The target is a JAB domain-containing protein from Streptomyces.

Target sequence: MTPQPVTAVLLTAQAARVITTELRTADHTIETGGILLGHHIRDTVTVRHAGTPGPAAVRTPTYFLRDLAHAQALADEAFTTDASVWIGEWHTHPTGPPAPSARDTATYRRLLGDAELGFHSIVALILAYRGGRWTESAWTCHGQCVTPVELTNSLVDKPL

Starting minibinder sequence: MKVSEKYVKLFREVMKEKLKKNGEYTEEKLEEAVEAFKKRYEEVGSVVQASNEIMQEFSGKGGASLIVLYYLQKLLK

This is the structural model for those sequences.
């Protein structure tokens, strides 16, 4: 099976609602986020489930470490529901740009560089807080490249 | 090509926890799943694909996402 480069990321209404609910209720001065679960079919990644930080997450204005047990429970439930698998992650930048950091990029490249794993791409959804509003961007990491990608069902332009 | 021992260990850890949660754990069933995972990896060349298929076969639940998350935890420490 030969995967195609990702040209579009589609958020389902359910996944979008989880993210927007977290954005509305979380402290926008510290990072929040979660895993993304779904399917990569041809050139489209569909995000069917989105996670939240979990109670053991470590969150600062510039750093986000996931609650692994929380994320693992969501991943298992998502697979049972619709065979969704891990396709990437989302998180916020309280003061940074709507783009993956160097630390984010290094992590994605490590996963992709491990040929035994078998990943072909990773999706990152980054939300930056600017002037009281969220600016979203979607990215794919493929090989050594991190490139922007079109996001369907935008999270911005609506009241949070 | 044979799968690295680090992924065998990760698969074993995740599979053991899944079997225990289902009330189905025996050492024999776990090692059967581990050997199946090794063989499937040699066929497909992907830890993600092999682990997901074998965990589904032996427990009815996929596990590829859990292998990735556990691996991320080790890298990020």
């Amino acid at each position: 099976m030969t995967p195609q480069p990702v040209t579009a990321v589609l958020l389902t209404a359910q996944a979008a609602r989880v993210i927007t609910t977290e954005l509305r209720t979380a402290d926008h001065t510290i990072e929040t986020g979660g895993i993304l679960l779904g399917h990569h079919i041809r050139d489209t990644v569909t995000v069917r489930h989105a996670g939240t930080p979990g109670p053991a997450a470590v969150r600062t204005p510039t750093y986000f470490l996931r609650d692994l047990a929380h994320a693992q429970a969501l991943a298992d439930e998502a697979f049972t529901t619709d065979a969704s698998v891990w396709i990437g992650e989302w998180h916020t930048h309280p003061t940074g740009p709507p783009a993956p950091s160097a630390r984010d990029t290094a992590t994605y490249r490590r996963l992709l560089g491990d040929a035994e794993l078998g990943f072909h791409s990773i999706v990152a959804l980054i939300l930056a807080y600017r002037g009281g509003r969220w600016t979203e961007s979607a990215w794919t990491c493929h090989g050594q490249c991190v490139t922007p990608v079109e996001l369907t069902n935008s999270l911005v332009d609506k009241p949070l | 090509m044979k799968v690295s021992e680090k992924y065998v260990k990760l698969f074993r850890e995740v599979m053991k926890e899944k079997l225990k949660k289902n009330g189905e754990y025996t050492e024999e069933k776990l090692e059967e799943a581990v050997e199946a995972f090794k063989k499937r990896y040699e066929e497909v060349g992907s830890v993600v694909q092999a682990s997901n298929e074998i965990m589904q076969e032996f427990s009815g639940k996929g596990g590829a996402s859990l292998i990735v998350l556990y691996y991320l935890q080790k890298l990020l420490k």

All structures and effects on binding described here come from computational prediction, not from experiment.

The first candidate, K2R/Y7N, is predicted to destabilize the complex. Binder position 2 only grazes target Glu116 with either side chain. Tyr7, in the binder's first helix, hydrogen-bonds to target Asp114 and rests against Asp114, Glu116 and Leu117, whereas asparagine offers only a hydrogen bond to Glu116. Losing the ring is the likelier cause, though the swaps are not separated.

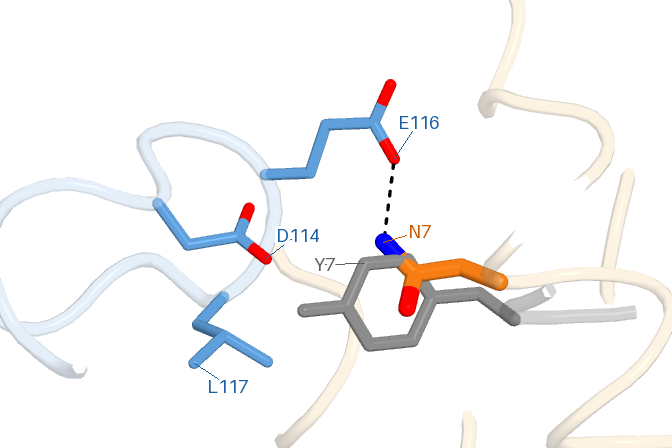
Y7N beside target Asp114, Glu116 and Leu117, with the old side chain gray, the new one orange and target residues blue. Only one of the repeated predictions is pictured each time, with dashes for its possible hydrogen bonds; the text follows the consensus of the predictions, so the two can differ.

Q73Y, in the binder's fourth helix, is predicted to be neutral. Tyrosine meets target Leu68 just as glutamine does, so the ring finds no new partner. The starting design remains the current lead.

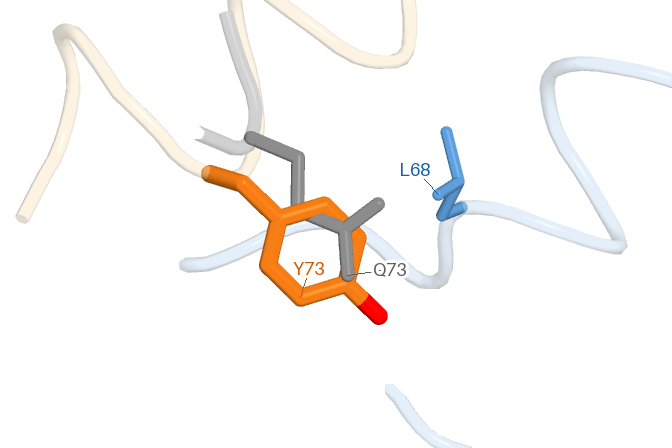
Q73Y beside target Leu68.

V48L/L69I also leaves predicted stability about the same and is not kept. Binder Leu48 preserves valine's contacts with target Leu117 and Phe119. Binder Ile69 still touches target Ile35 and Ala71 but trades Gln72 for Leu68.

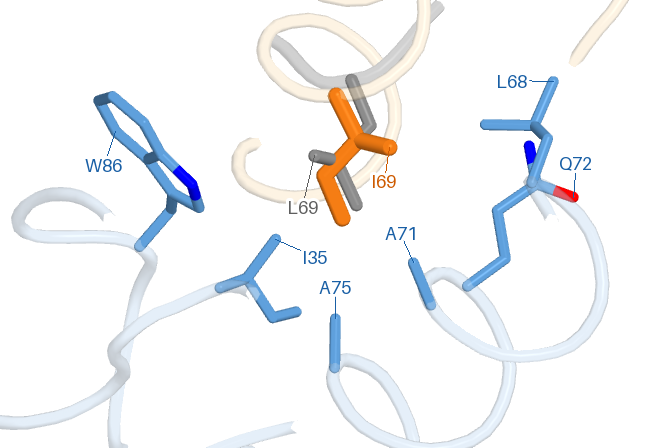
L69I among target Ile35, Leu68, Ala71, Gln72, Ala75 and Trp86.

L66T/Y71L is computed to be favorable and becomes the current lead. In the fourth helix, the hydroxyl of Thr66 adds a hydrogen bond to target Gln72 that leucine cannot make. Binder Leu71 gives up tyrosine's bond to target Asp114 but retains the nonpolar contacts with Leu111 and Leu117. Nearby, the binder backbone at Gly63 and Ala64 gains hydrogen bonds to target Asp76, and at Ala64 to Gln72. Neither swap can be credited alone.

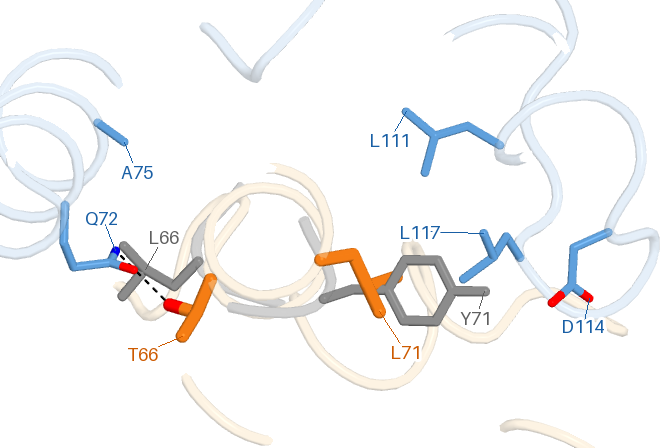
L66T/Y71L with target Gln72, Ala75, Leu111, Asp114 and Leu117.

S46V/L75I is predicted to be strongly deleterious, and the binder can no longer be placed reliably. In the current lead, loop residue Ser46 hydrogen-bonds to the backbone of target Leu117, while Leu75 lies against target Thr107, Arg110 and Leu111. Valine lacks the hydroxyl, and isoleucine branches closer to the helix backbone. Either could matter.

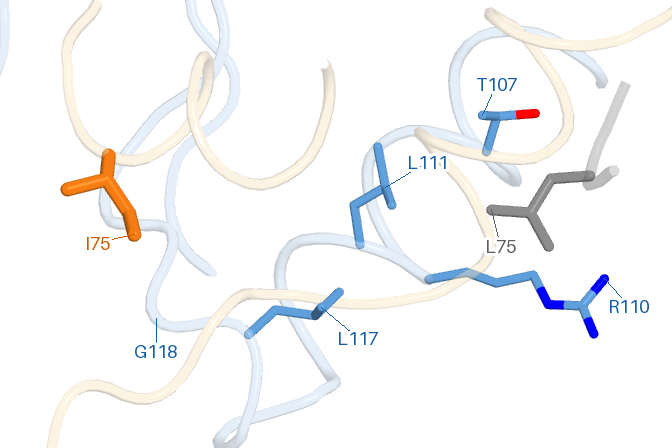
L75I laid onto the earlier design's pose, with target Thr107, Arg110, Leu111, Leu117 and Gly118.

S46D/G62D is computed to be unfavorable. Binder Asp46 loses serine's bond to target Leu117 and only brushes that loop. Binder Asp62 puts a negative charge near target Asp76, where glycine makes little contact. Both the lost bond and charge repulsion plausibly contribute.

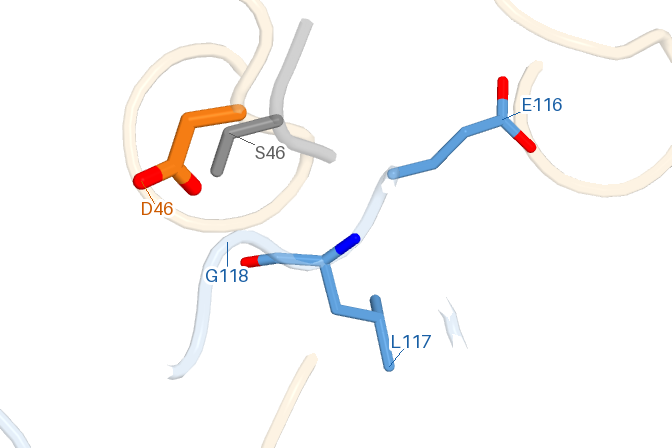
S46D beside target Glu116, Leu117 and Gly118.

V68I is predicted to be neutral and is set aside. Either hydrophobic side chain in the fourth helix reaches target Trp86 and Phe119. The backbone bonds from binder Gly63 and Ala64 to target Asp76 disappear without evident cost.

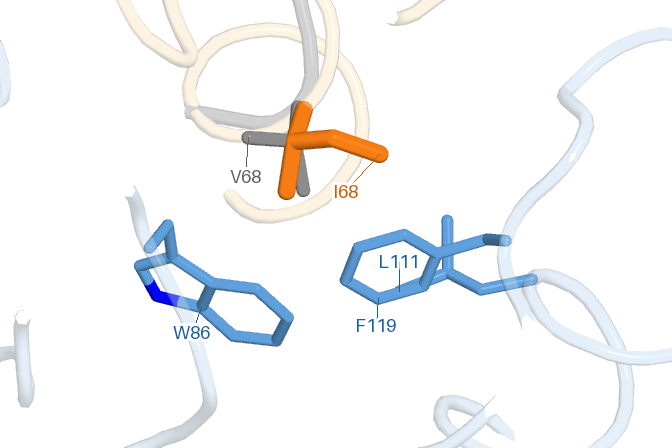
V68I with target Trp86, Leu111 and Phe119.

With Q73R, predicted stability again changes little. In the current lead, Gln73 touches target Leu65 and hydrogen-bonds to the backbone of Arg66. Arginine exchanges that bond for contact with target Leu68, apparently an even trade, and glutamine stays.

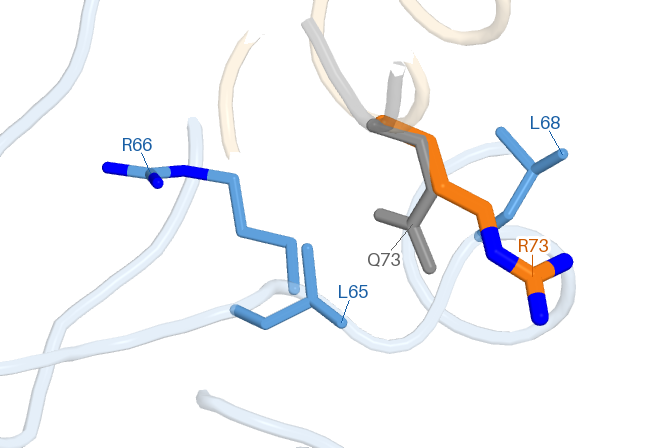
Q73R with target Leu65, Arg66 and Leu68.

A64L is predicted to destabilize the complex. Ala64, in the loop before the binder's fourth helix, sits against target Phe79 and makes backbone hydrogen bonds to Gln72 and Asp76. Leucine contacts target Val85 instead. Those bonds vanish, as do more distant ones from binder Gln73 and Leu76, suggesting that the extra bulk shifts the helix.

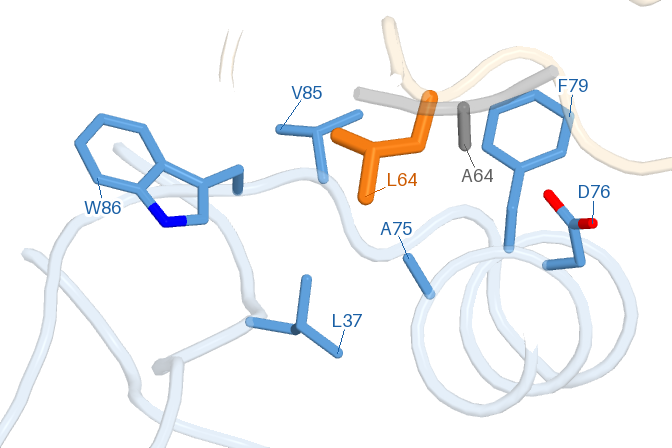
A64L among target Leu37, Ala75, Asp76, Phe79, Val85 and Trp86.

V48Y is predicted to be beneficial and is carried forward. In the third helix, tyrosine keeps valine's backbone bond to target Leu117 and its contacts with Leu117 and Phe119. Binder Leu69 gains contact with target Trp86, while Ala64 and Thr66 lose their hydrogen bonds to the target. The larger side chain may fill this hydrophobic patch better, but the contacts do not clearly explain the gain.

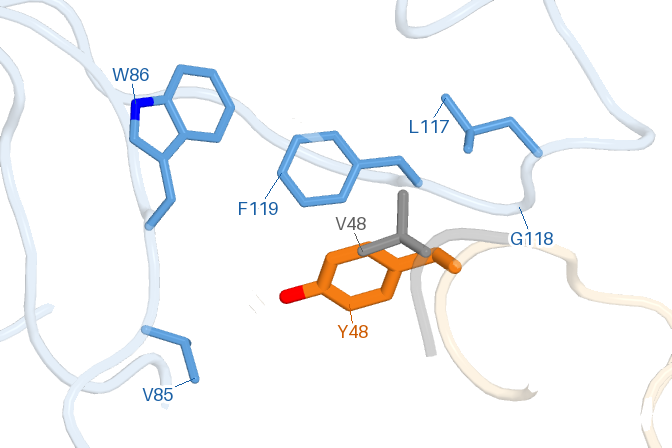
V48Y with target Val85, Trp86, Leu117, Gly118 and Phe119.

K6M/Y48R is computed to be unfavorable. Methionine cannot form the salt bridge between binder Lys6 and target Asp114. Binder Arg48 still reaches target Phe119 but loses Leu117, as do the hydrogen bonds from neighboring Ser46 and Val47. A charge probably suits this nonpolar patch poorly, although the lost salt bridge may share the blame.

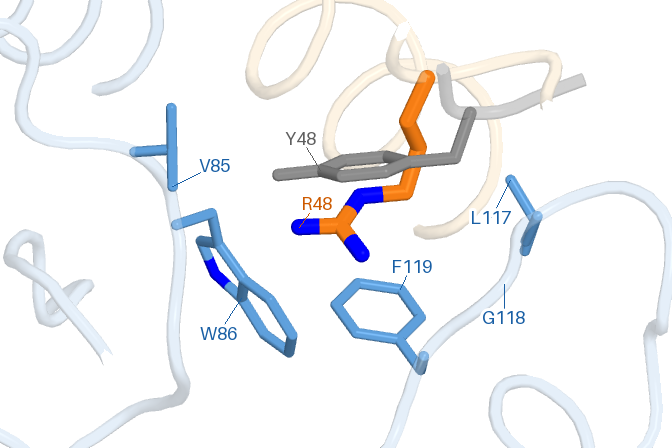
Y48R with target Val85, Trp86, Leu117, Gly118 and Phe119.

V68S is predicted to be deleterious. Binder Val68 leans on target Trp86 in the current lead, whereas serine touches Phe119 instead, and binder Ser65 also loses its packing against Trp86. Since isoleucine is tolerated, these aromatic rings seem to prefer a hydrophobic neighbor to a small polar one.

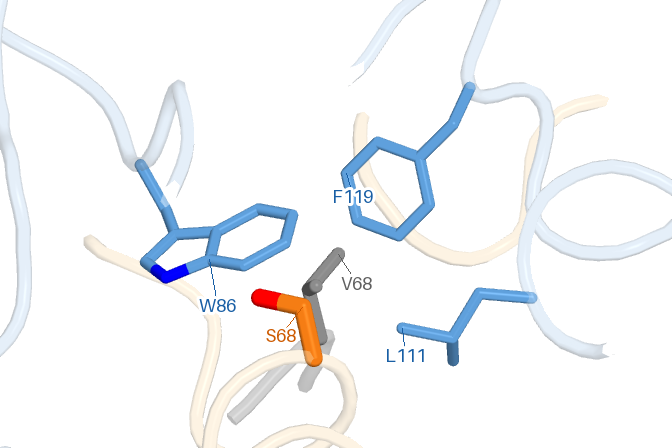
V68S with target Trp86, Leu111 and Phe119.

V47Y/Q56F, both in the third helix, is predicted to destabilize the complex. Binder Val47 nestles against target Glu116 and Leu117 and forms backbone hydrogen bonds with both. Tyrosine loses the Glu116 packing and the Leu117 bond, and binder Ser65 loses its bond to target Trp86. Binder Phe56 meets target Phe79 as glutamine does, so position 47 is the likelier source of the loss.

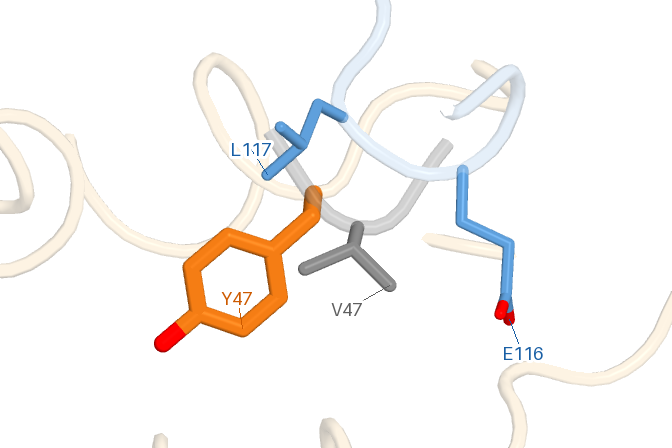
V47Y beside target Glu116 and Leu117.

Y70R is predicted to stabilize the complex and becomes the current lead. Tyrosine in the fourth helix rests against target Leu68, whereas the long, flexible arginine donates a hydrogen bond to target Gln72. The binder's terminal Lys77 also gains contact with target Leu65. These additions appear to outweigh the packing lost by binder Ser65 against target Trp86 and Leu69 against Ile35.

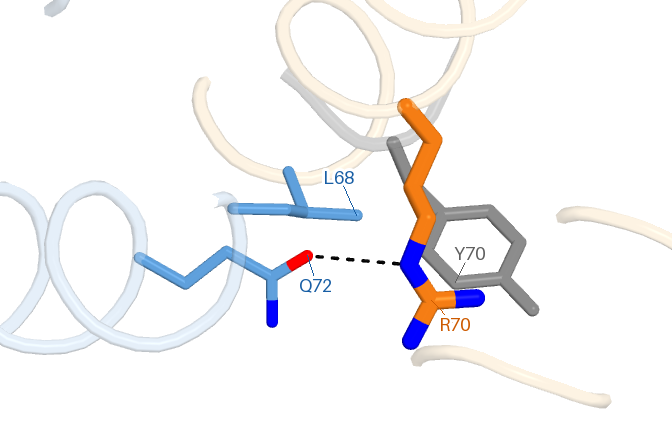
Y70R with target Leu68 and Gln72.

V47W is computed to be strongly unfavorable. The backbone bonds to target Glu116 and Leu117 survive, but the packing against Glu116 does not. Binder Tyr48 shifts from target Leu117 toward Val85 and Trp86, and the Lys6 salt bridge to target Asp114 breaks. As with tyrosine, a large ring at position 47 seems to disturb the fit around this target loop.

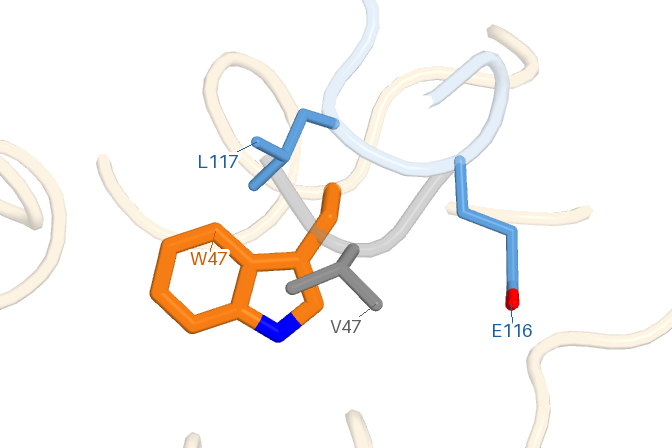
V47W beside target Glu116 and Leu117.

R70G is predicted to destabilize the complex substantially. Glycine loses the hydrogen bond to target Gln72 and scarcely reaches Leu68. It also tends to weaken helices, which may add to the cost.

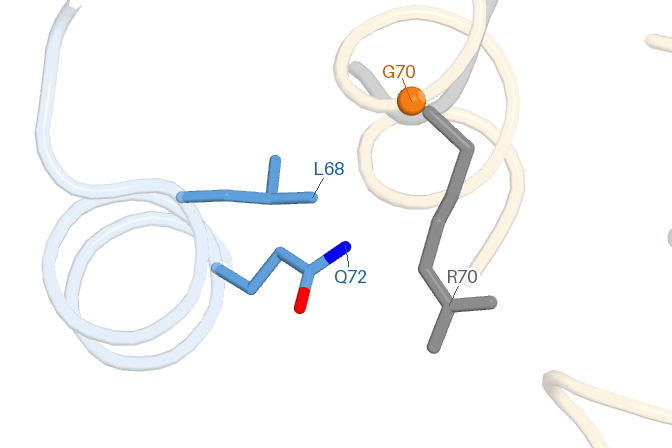
R70G with target Leu68 and Gln72.

Y48M/L75M is predicted to be neutral and is not adopted. Binder Met48 retains the contacts with target Leu117 and Phe119, and Met75 those with target Thr107, Arg110 and Leu111, although binder Ser46 loses its hydrogen bond. Flexible nonpolar side chains appear adequate at both sites.

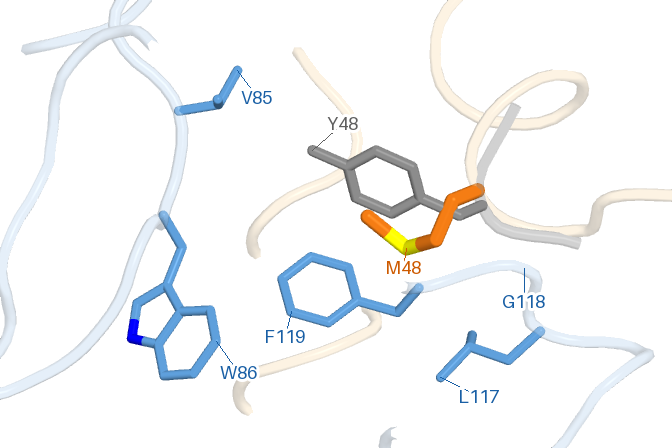
Y48M with target Val85, Trp86, Leu117, Gly118 and Phe119.

Y41K, in the second helix, is computed to make little difference and is not kept. Lysine lies against target Glu116 as tyrosine does, with no salt bridge despite the opposite charges.

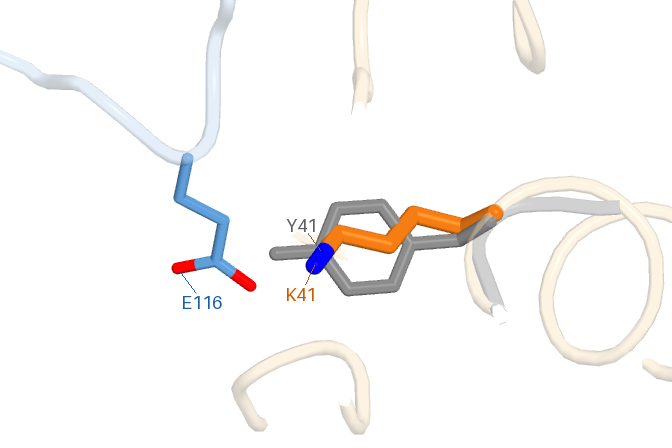
Y41K beside target Glu116.

The best design carries V48Y/L66T/R70 in place of the starting Val48, Leu66 and Tyr70, together with Y71L. Its modelled interface is confident, and the complex is predicted to be far more favorable than the starting one.

Final sequence: MKVSEKYVKLFREVMKEKLKKNGEYTEEKLEEAVEAFKKRYEEVGSVYQASNEIMQEFSGKGGASTIVLRLLQKLLK

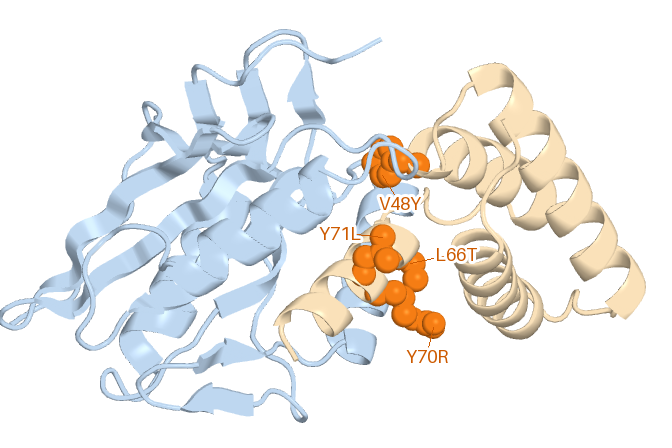
The final complex, with the target pale blue, the binder pale orange and side chains that differ from the start as orange spheres.

The predictions favor a binder that closely fits the target loop from Asp114 to Phe119. Binder Lys6 supplies a positive charge and Tyr7 a hydrogen-bonding ring, while Ser46 and compact Val47 bond to the loop's backbone. Position 48 suits a sizable uncharged side chain such as tyrosine or methionine.

Along the binder's fourth helix, the predictions favor valine or isoleucine at 68 against target Trp86, and hydrophobic residues at 69, 71 and 75, the last two facing target Leu111. Arginine at 70 provides a hydrogen bond to target Gln72. Thr66 and Leu71 are supported as a pair, while positions 41 and 73 tolerate the alternatives tried.

Single swaps argue against tryptophan at binder position 47, leucine at 64, serine at 68 and glycine at 70. Paired swaps suggest, less firmly, avoiding the loss of Tyr7 or Ser46, a charge at 48, isoleucine at 75, and an acidic residue near target Asp76.